# A nanobody against bacterial ribosomal protein uL22

Target, large ribosomal subunit protein uL22: MEVRAKLRFVRMGPRKARLVADLIRGKGSEEAVNILRFTQKAAAKIISKLLKSAIANATQKKSIDIDRLYVKQITVDQGPMMKRFMPRALGRATTIRKKTSHIQIVLDEK

Starting nanobody, numbered sequentially along the chain: QVQLQESGGGLVQTGGSLRLSCKASGRTSDIYYVAWSRQAPGKQREFVASINTLDDETYYSGSVKGRFTVSRDNAKETVYLQMNDLKPEDSAVYYCAAETIIVDTDSDDDDLYWGRGTQVTVSS

A model of the two together, with the target as the first chain:
């Protein structure tokens, strides 16, 4: 049974996010949490929040044992360019922009 | 689903201070980012300040930098906007917004939620 979580419009370029995403692809969920915990990159905090939300949903709402969960897939897609300091709440297009990312994680039972 | 409720608006004299609150309820653990915006009559809604709930990193528009401070209290699930040295130009309806993680299969839930706003009026 797959469990999915995604973050859209992350204020980080996809290249930086993919470097950290690659570290946890295929790992068991607990190992992935530990890898991210000791990774000193801004993307690690973001991806760790995403991973922990997916784990919590799987264990609390779907009663899946955390020992059975692994990171089946993690993808980083390029999102639209946005001002560094402007949240999506005010709109997407501005005159001075940075790349954003859409990050999705898929957990599955092994 | 997240619901947001702003409070703390009111009438204040130039140079005065107010503290706005944005209280979140519902699936608040999925909140990733909270922002304050404002809209004066006849003007477009503009960004004021924001906070990343992961590391408390804050951002401010140039017009409020140095005068306004965003903070949060996780225990109360509340984000604050402390507004000091208020000017008549700060008069507006202030809105909070929250961006969330989407978890599980898509159920038509949004990942962007708005409060209903609170009026701030700064008199001369």
């Amino acid at each position: 049974m797959e469990v999915r979580a995604k973050l859209r419009f992350v204020r980080m370029g996809p290249r930086k996010a993919r470097l950290v995403a690659d570290l946890i692809r295929g790992k068991g969920s607990e190992e992935a949490v530990n890898i991210l915990r000791f990774t000193q990159k801004a993307a690690a905090k973001i991806i760790s929040k995403l991973l922990k939300s997916a784990i919590a949903n799987a264990t609390q709402k779907k009663s899946i044992d955390i020992d059975r969960l692994y990171v089946k897939q993690i993808t980083v897609d390029q999102g639209p360019m946005m001002k560094r300091f402007m949240p999506r709440a005010l709109g997407r297009a501005t005159t001075i922009r940075k790349k954003t990312s859409h990050i999705q994680i898929v957990l599955d039972e092994k | 689903q997240v619901q947001l409720q702003e409070s703390g608006g009111g009438l204040v004299q130039t140079g005065g201070s107010l503290r706005l609150s944005c209280k979140a309820s519902g699936r608040t653990s999925d909140i990733y980012y909270v922002a304050w915006s404002r809209q004066a009559p006849g003007k477009q809604r503009e960004f004021v300040a924001s906070i990343n709930t992961l590391d408390d990193e804050t951002y401010y528009s140039g017009s409020v930098k140095g005068r306004f401070t965003v903070s949060r209290d996780n225990a109360k699930e509340t984000v604050y906007l402390q507004m000091n040295d208020l000017k008549p130009e700060d008069s507006a309806v202030y809105y909070c917004a929250a961006e969330t993680i989407i978890v599980d299969t898509d159920s038509d839930d949004d990942d962007l939620y708005w409060g209903r706003g609170t009026q701030v009026t700064v008199s001369s």

All structures here are computed, and the binding outcomes are predictions drawn from them, not measurements.

## Acidic residues of CDR3

The first mutant, D111E, lengthens the binder's Asp111, which forms salt bridges with the target's Arg8 and Arg88. The modeled complex suggests looser binding than with the starting design, which is retained. The mutant cannot be placed reliably on the target. Since the charge is unchanged, side-chain reach probably matters.

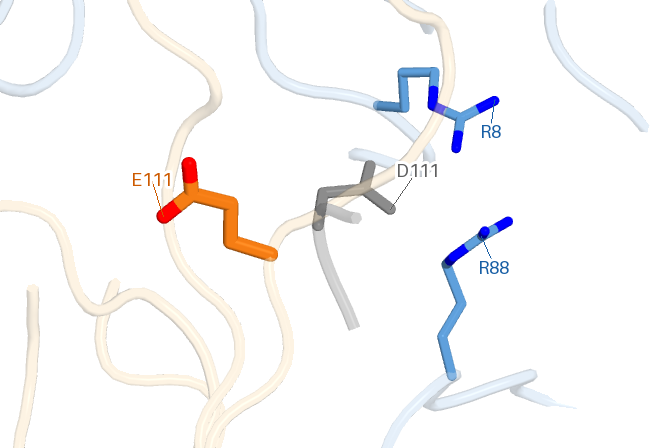
D111E beside the target's Arg8 and Arg88, with the old side chain gray, the new one orange and target residues blue. Throughout, dashed lines are the polar contacts of just the one model drawn; a bond that most other predictions lack is treated as absent in the text.

D104K comes with L112A, also in CDR3. The binder's Asp104 pairs its backbone with the target's Arg4 and its charge with Lys62, while Leu112 rests against the target's Arg88 and Ala89. For this variant, predicted binding strength shrinks, and the pose is uncertain. Charge repulsion and lost packing are both plausible causes.

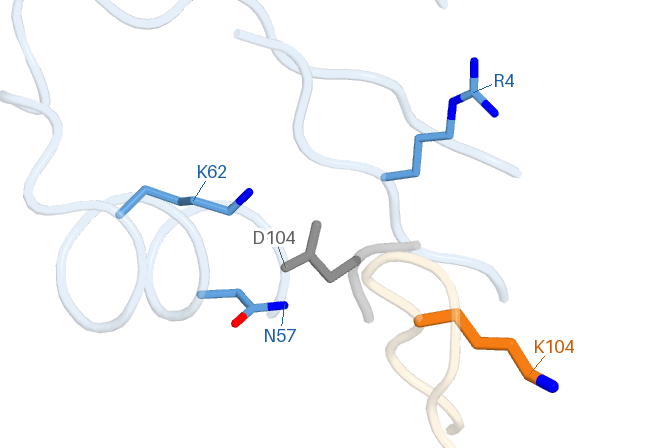
D104K with the target's Arg4, Asn57 and Lys62.

D104E changes the same aspartate, alongside D30E in CDR1, where the binder's Asp30 only grazes the target's Ser53. With both in place, the binder is predicted to underperform the starting design. No dependable pose emerges. Both charges survive, so extra length at either site may be responsible.

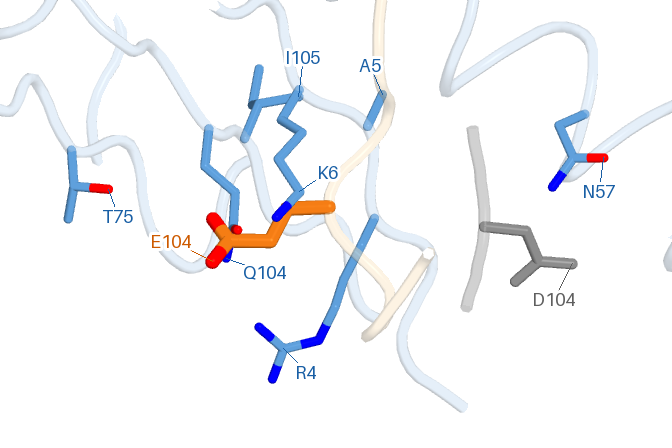
D104E, laid onto the earlier design's pose, near the target's Arg4, Lys6 and Asn57.

## Aromatic and charged contacts across the loops

The next mutant combines Y32W in CDR1 with E99D and I102Y in CDR3. The binder's Tyr32 touches the target's Leu7, and its Glu99 bonds to the target's Arg11 side chain and Arg88 backbone. Its Ile102 lies against the target's Lys6, backbone bonded to backbone. The combination compromises predicted affinity and leaves the pose unresolved. Larger rings may crowd the target's strand, but no substitution can be singled out.

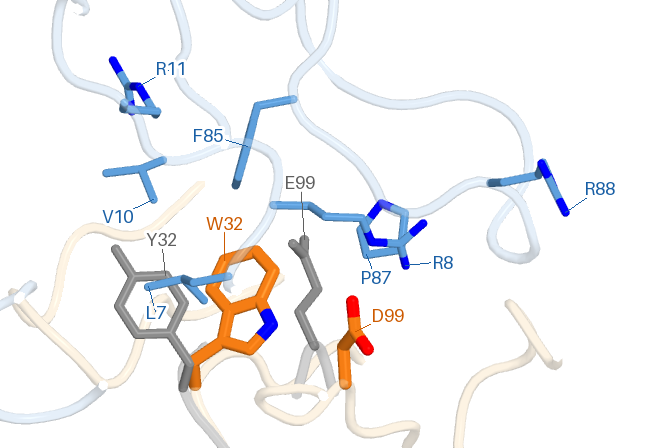
Y32W and E99D near the target's Leu7, Arg11 and Arg88.

Y33P replaces the binder's Tyr33, a CDR1 ring that leans on the target's Pro87. The model estimates diminished binding, without settling on a pose. Proline removes the aromatic surface and restricts the backbone, and either could disturb the loop.

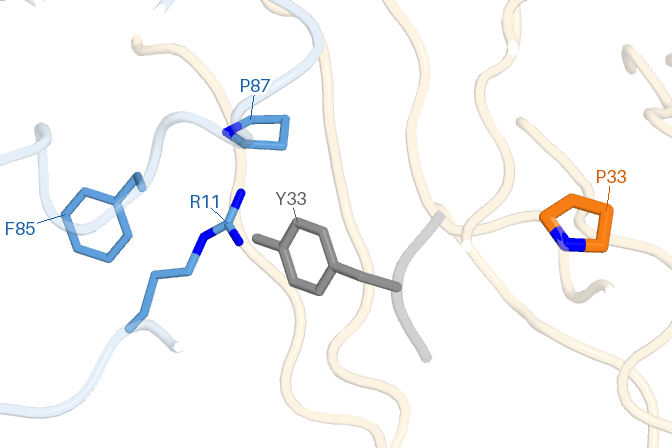
Y33P, laid onto the earlier design's pose, with the target's Arg11, Phe85 and Pro87.

Y59F removes the hydroxyl from the binder's Tyr59, which meets the target's Phe85 from CDR2. It is predicted to be roughly neutral for binding and is not adopted. The new ring makes the same contact, suggesting that the hydroxyl adds little.

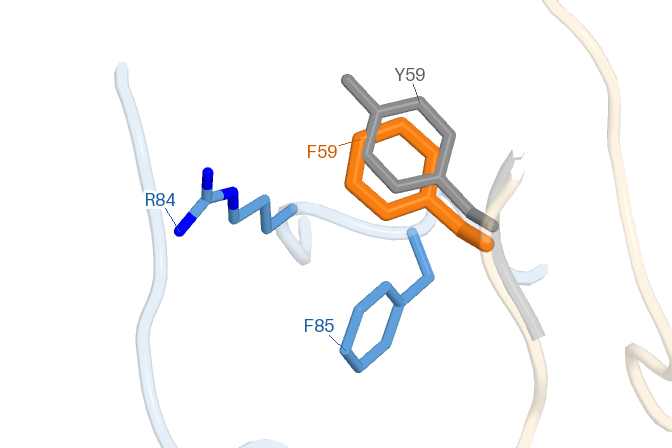
Y59F beside the target's Arg84 and Phe85.

Y33K, E99A and D111P together replace the binder's ring on the target's Pro87 and its acids facing the target's Arg11, Arg8 and Arg88. The modeled complex suggests that binding loosens, and its geometry is unreliable. Losing acids while adding a lysine plausibly suits this basic surface poorly, though the proline could also distort CDR3.

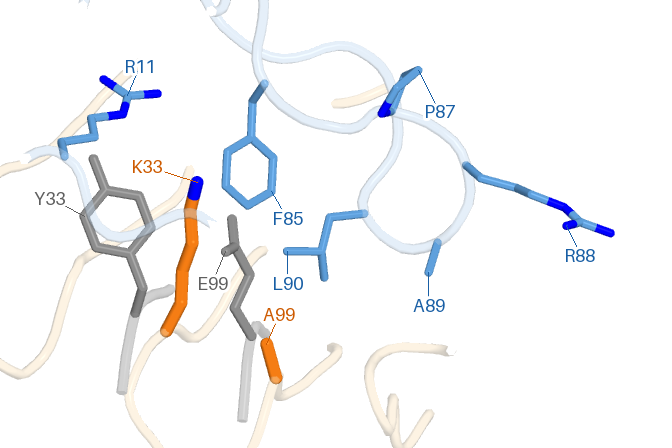
Y33K and E99A near the target's Arg11, Pro87 and Arg88.

D104A, on its own, removes the binder's carboxylate that pairs with the target's Lys62. Predicted binding strength falls for this mutant, so the starting design remains the best so far. There is no trustworthy pose, but alanine could in principle keep the backbone pairing, which points to the aspartate side chain as important.

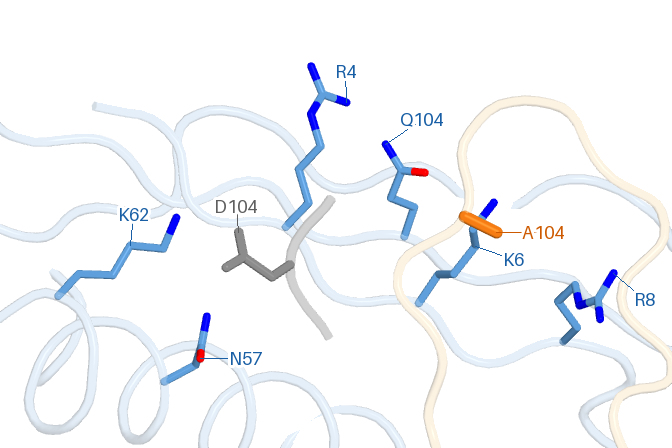
D104A, laid onto the earlier design's pose, with the target's Arg4, Asn57 and Lys62.

## CDR2 near the target's Phe85 and Arg11

S50T adds a methyl group to the binder's Ser50, which scarcely reaches the target's Phe85. With it in place, the binder is predicted to outperform the starting design and becomes the best design so far. Thr50 hydrogen-bonds to the target's Phe85 backbone and nestles against Pro87, while the binder's Tyr33 gains contact with the target's Arg11. The methyl probably fills space and orients the hydroxyl.

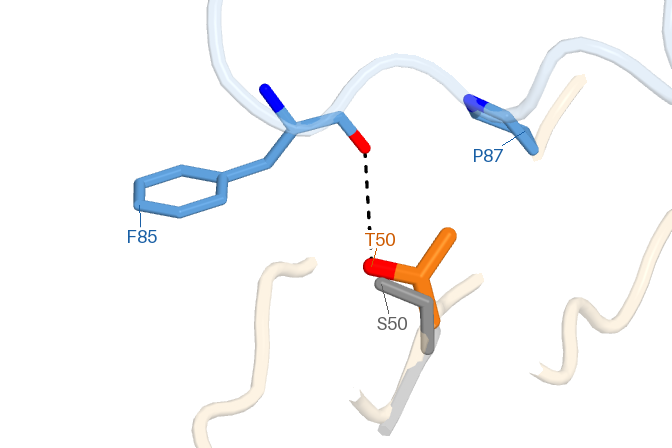
S50T with the target's Phe85 and Pro87.

On this background, N52F replaces the binder's Asn52, which has no lasting contact with the target. The substitution lowers predicted affinity and is set aside. Phe52 lies against the target's Arg11, which gains bonds to the binder's Tyr32 and Asp55 but loses the binder's Tyr33 contact and Glu99 salt bridge. Tyr33 also shifts its hydrogen bond from the backbone of the target's Phe85 to that of Arg88. In this setting, the rearrangement seems to cost more than it returns.

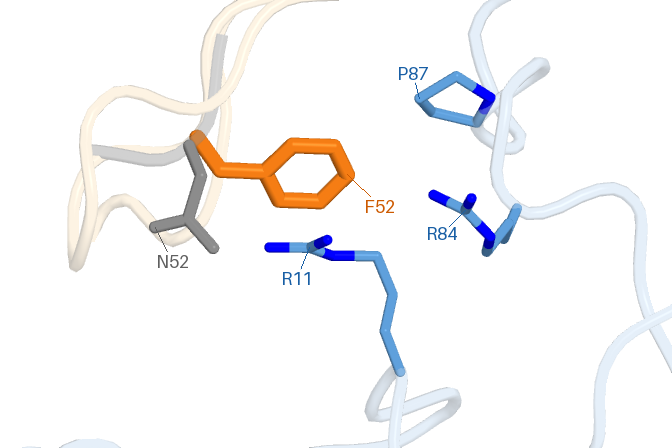
N52F with the target's Arg11, Arg84 and Pro87.

## CDR1 and CDR3 along the target's strand and helix

S29L is paired with I101V. The binder's Ser29 makes a backbone hydrogen bond with the target's Lys49, and its Ile101 sits between the target's strand residue Leu7 and helix residues Lys49, Leu50 and Ser53. The model estimates greatly diminished binding and yields no credible pose. Valine may underfill that pocket, or leucine may crowd CDR1.

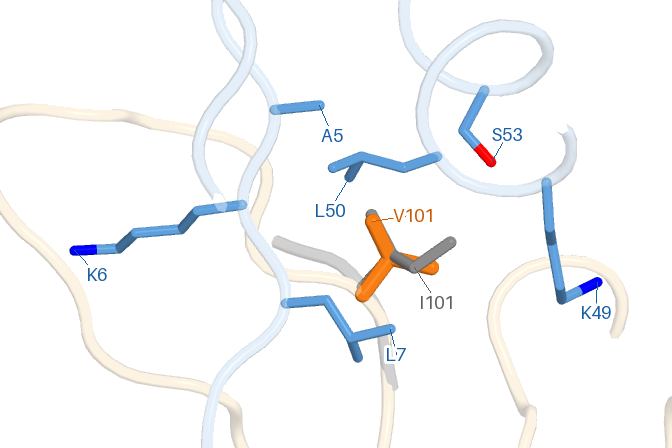
I101V, laid onto the earlier design's pose, among the target's Leu7, Lys49, Leu50 and Ser53.

A97L, E99D and D104M all fall in CDR3. The binder's Ala97 brushes the target's Ala89, Glu99 holds the target's Arg11 and Arg88, and Asp104 engages the target's Arg4, Asn57 and Lys62. The set is predicted to be strongly unfavorable for binding, with the pose in doubt. Losing Asp104 fits the earlier results, although the other substitutions may contribute.

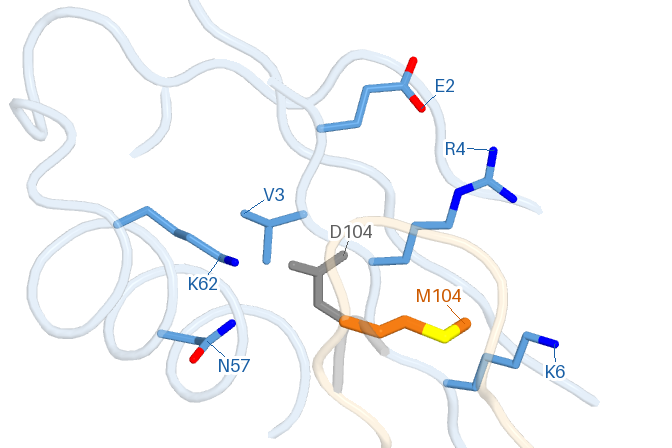
D104M near the target's Arg4, Lys6, Asn57 and Lys62.

I102R alone replaces the binder's isoleucine lying along the target's Lys6. The modeled complex suggests far looser binding than for the best design so far, and no arrangement is convincing. A positive charge beside the target's Lys6 and Arg8 is probably repelled, and isoleucine's branched shape may better support strand pairing.

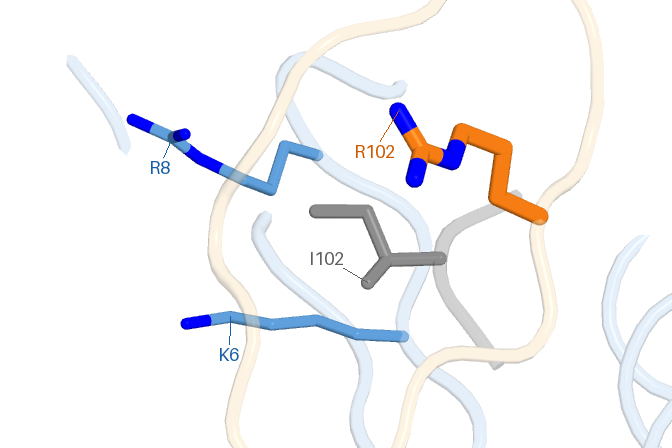
I102R with the target's Lys6 and Arg8.

## Around the target's Arg11

N52F returns with E57D in CDR2 and E99R in CDR3. The binder's Asn52 has no stable partner, its Glu57 touches the target's Phe85, and its Glu99 bonds to the target's Arg11 and Arg88. For this variant, predicted binding strength grows greatly, making it the best design so far.

The target's Arg11 now rests against the binder's Phe52 and forms a salt bridge with its Asp57. The binder's Arg99 lies on the target's Phe9, despite the like charge of Arg8 nearby. The binder's Tyr32 gains the target's Val10 and Arg11 backbone, while Tyr33 trades the target's Arg11 and Phe85 for Leu90. Phe52 alone displaced a salt bridge, so Asp57 may compensate by giving Arg11 another partner, but the individual contributions are not isolated.

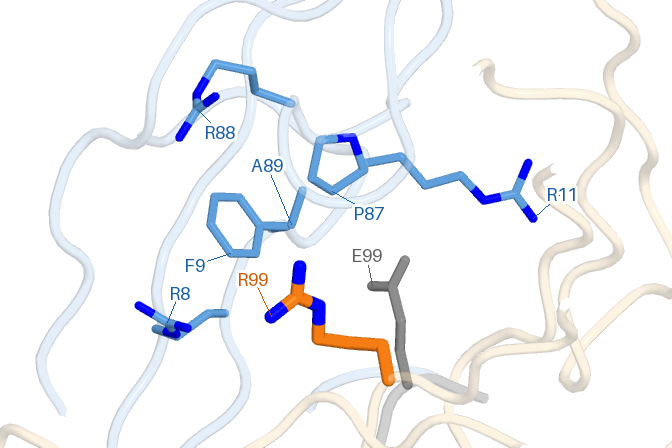
E99R near the target's Arg8, Phe9, Arg11 and Arg88.

## The target's Arg4 and Lys61

A35M in CDR1 and T105P in CDR3 are added next. The binder's Ala35 contacts the target's Leu90, and its Thr105 just skims the target's Arg4. With both in place, the binder is predicted to outperform the best design so far, and both are carried forward.

Pro105 fits against the target's Arg4 and Lys6, and the binder's Asp104 gains a hydrogen bond to the Arg4 backbone. Met35 finds no steady partner, and the binder's Tyr33, Ser37 and Arg45 lose contacts with the target's Ala89–Leu90 stretch. Proline may steady CDR3 along the strand, though its effect cannot be separated from methionine's.

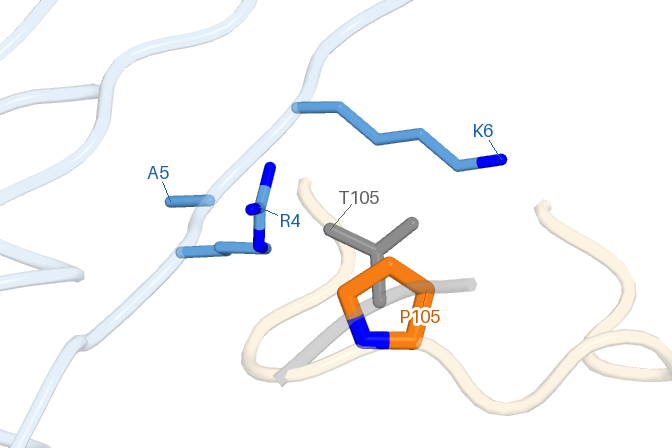
T105P with the target's Arg4, Ala5 and Lys6.

R27W replaces the binder's Arg27, a CDR1 charge close to the target's similarly charged Lys61. The substitution reduces predicted affinity and is not kept. Trp27 lies against Lys61 and the like-charge pairing is gone, so the contacts do not explain the loss.

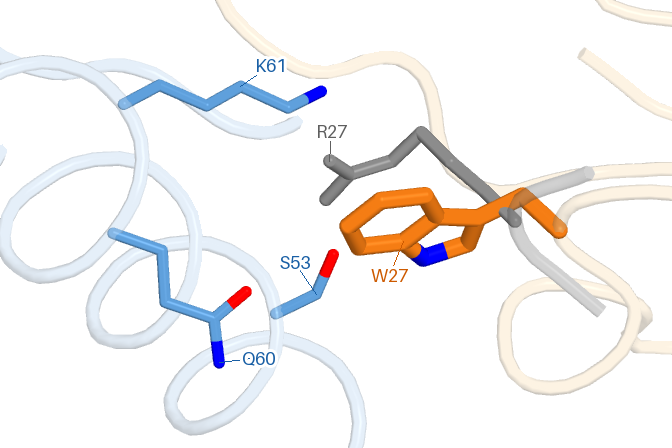
R27W with the target's Ser53, Gln60 and Lys61.

## What uL22 asks of a binder

The best design overall carries A35M, S50T, N52F, E57D, E99R and T105P. It has a confidently modeled interface and is predicted to bind far better than the starting nanobody.

Final sequence: QVQLQESGGGLVQTGGSLRLSCKASGRTSDIYYVMWSRQAPGKQREFVATIFTLDDDTYYSGSVKGRFTVSRDNAKETVYLQMNDLKPEDSAVYYCAARTIIVDPDSDDDDLYWGRGTQVTVSS

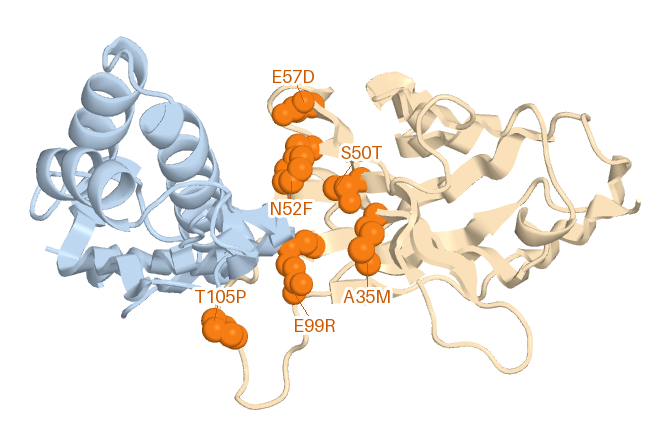
The final complex, with the target pale blue, the binder pale orange and side chains that differ from the start as orange spheres.

The predictions favor a CDR3 that pairs with the target's Arg4–Lys6 strand. They keep branched hydrophobic residues at binder positions 101 and 102, with Ile101 filling the space between strand and helix, and accommodate proline at 105. Short acids are preferred at 104 and 111, facing the target's Lys62 and Arg8.

Around the target's Arg11, the favored arrangement combines the binder's aromatic Tyr32 and Phe52 with its acidic Asp55 and Asp57. In that setting, binder position 99 need not be acidic, and arginine there reaches the target's Phe9. Threonine is favored over serine at binder position 50, and either tyrosine or phenylalanine serves at 59.

The predictions argue against lengthening the binder's Asp111, replacing its Asp104, or introducing arginine at 102, proline at 33 or tryptophan at 27. They favor phenylalanine at 52 only together with the changes at 57 and 99.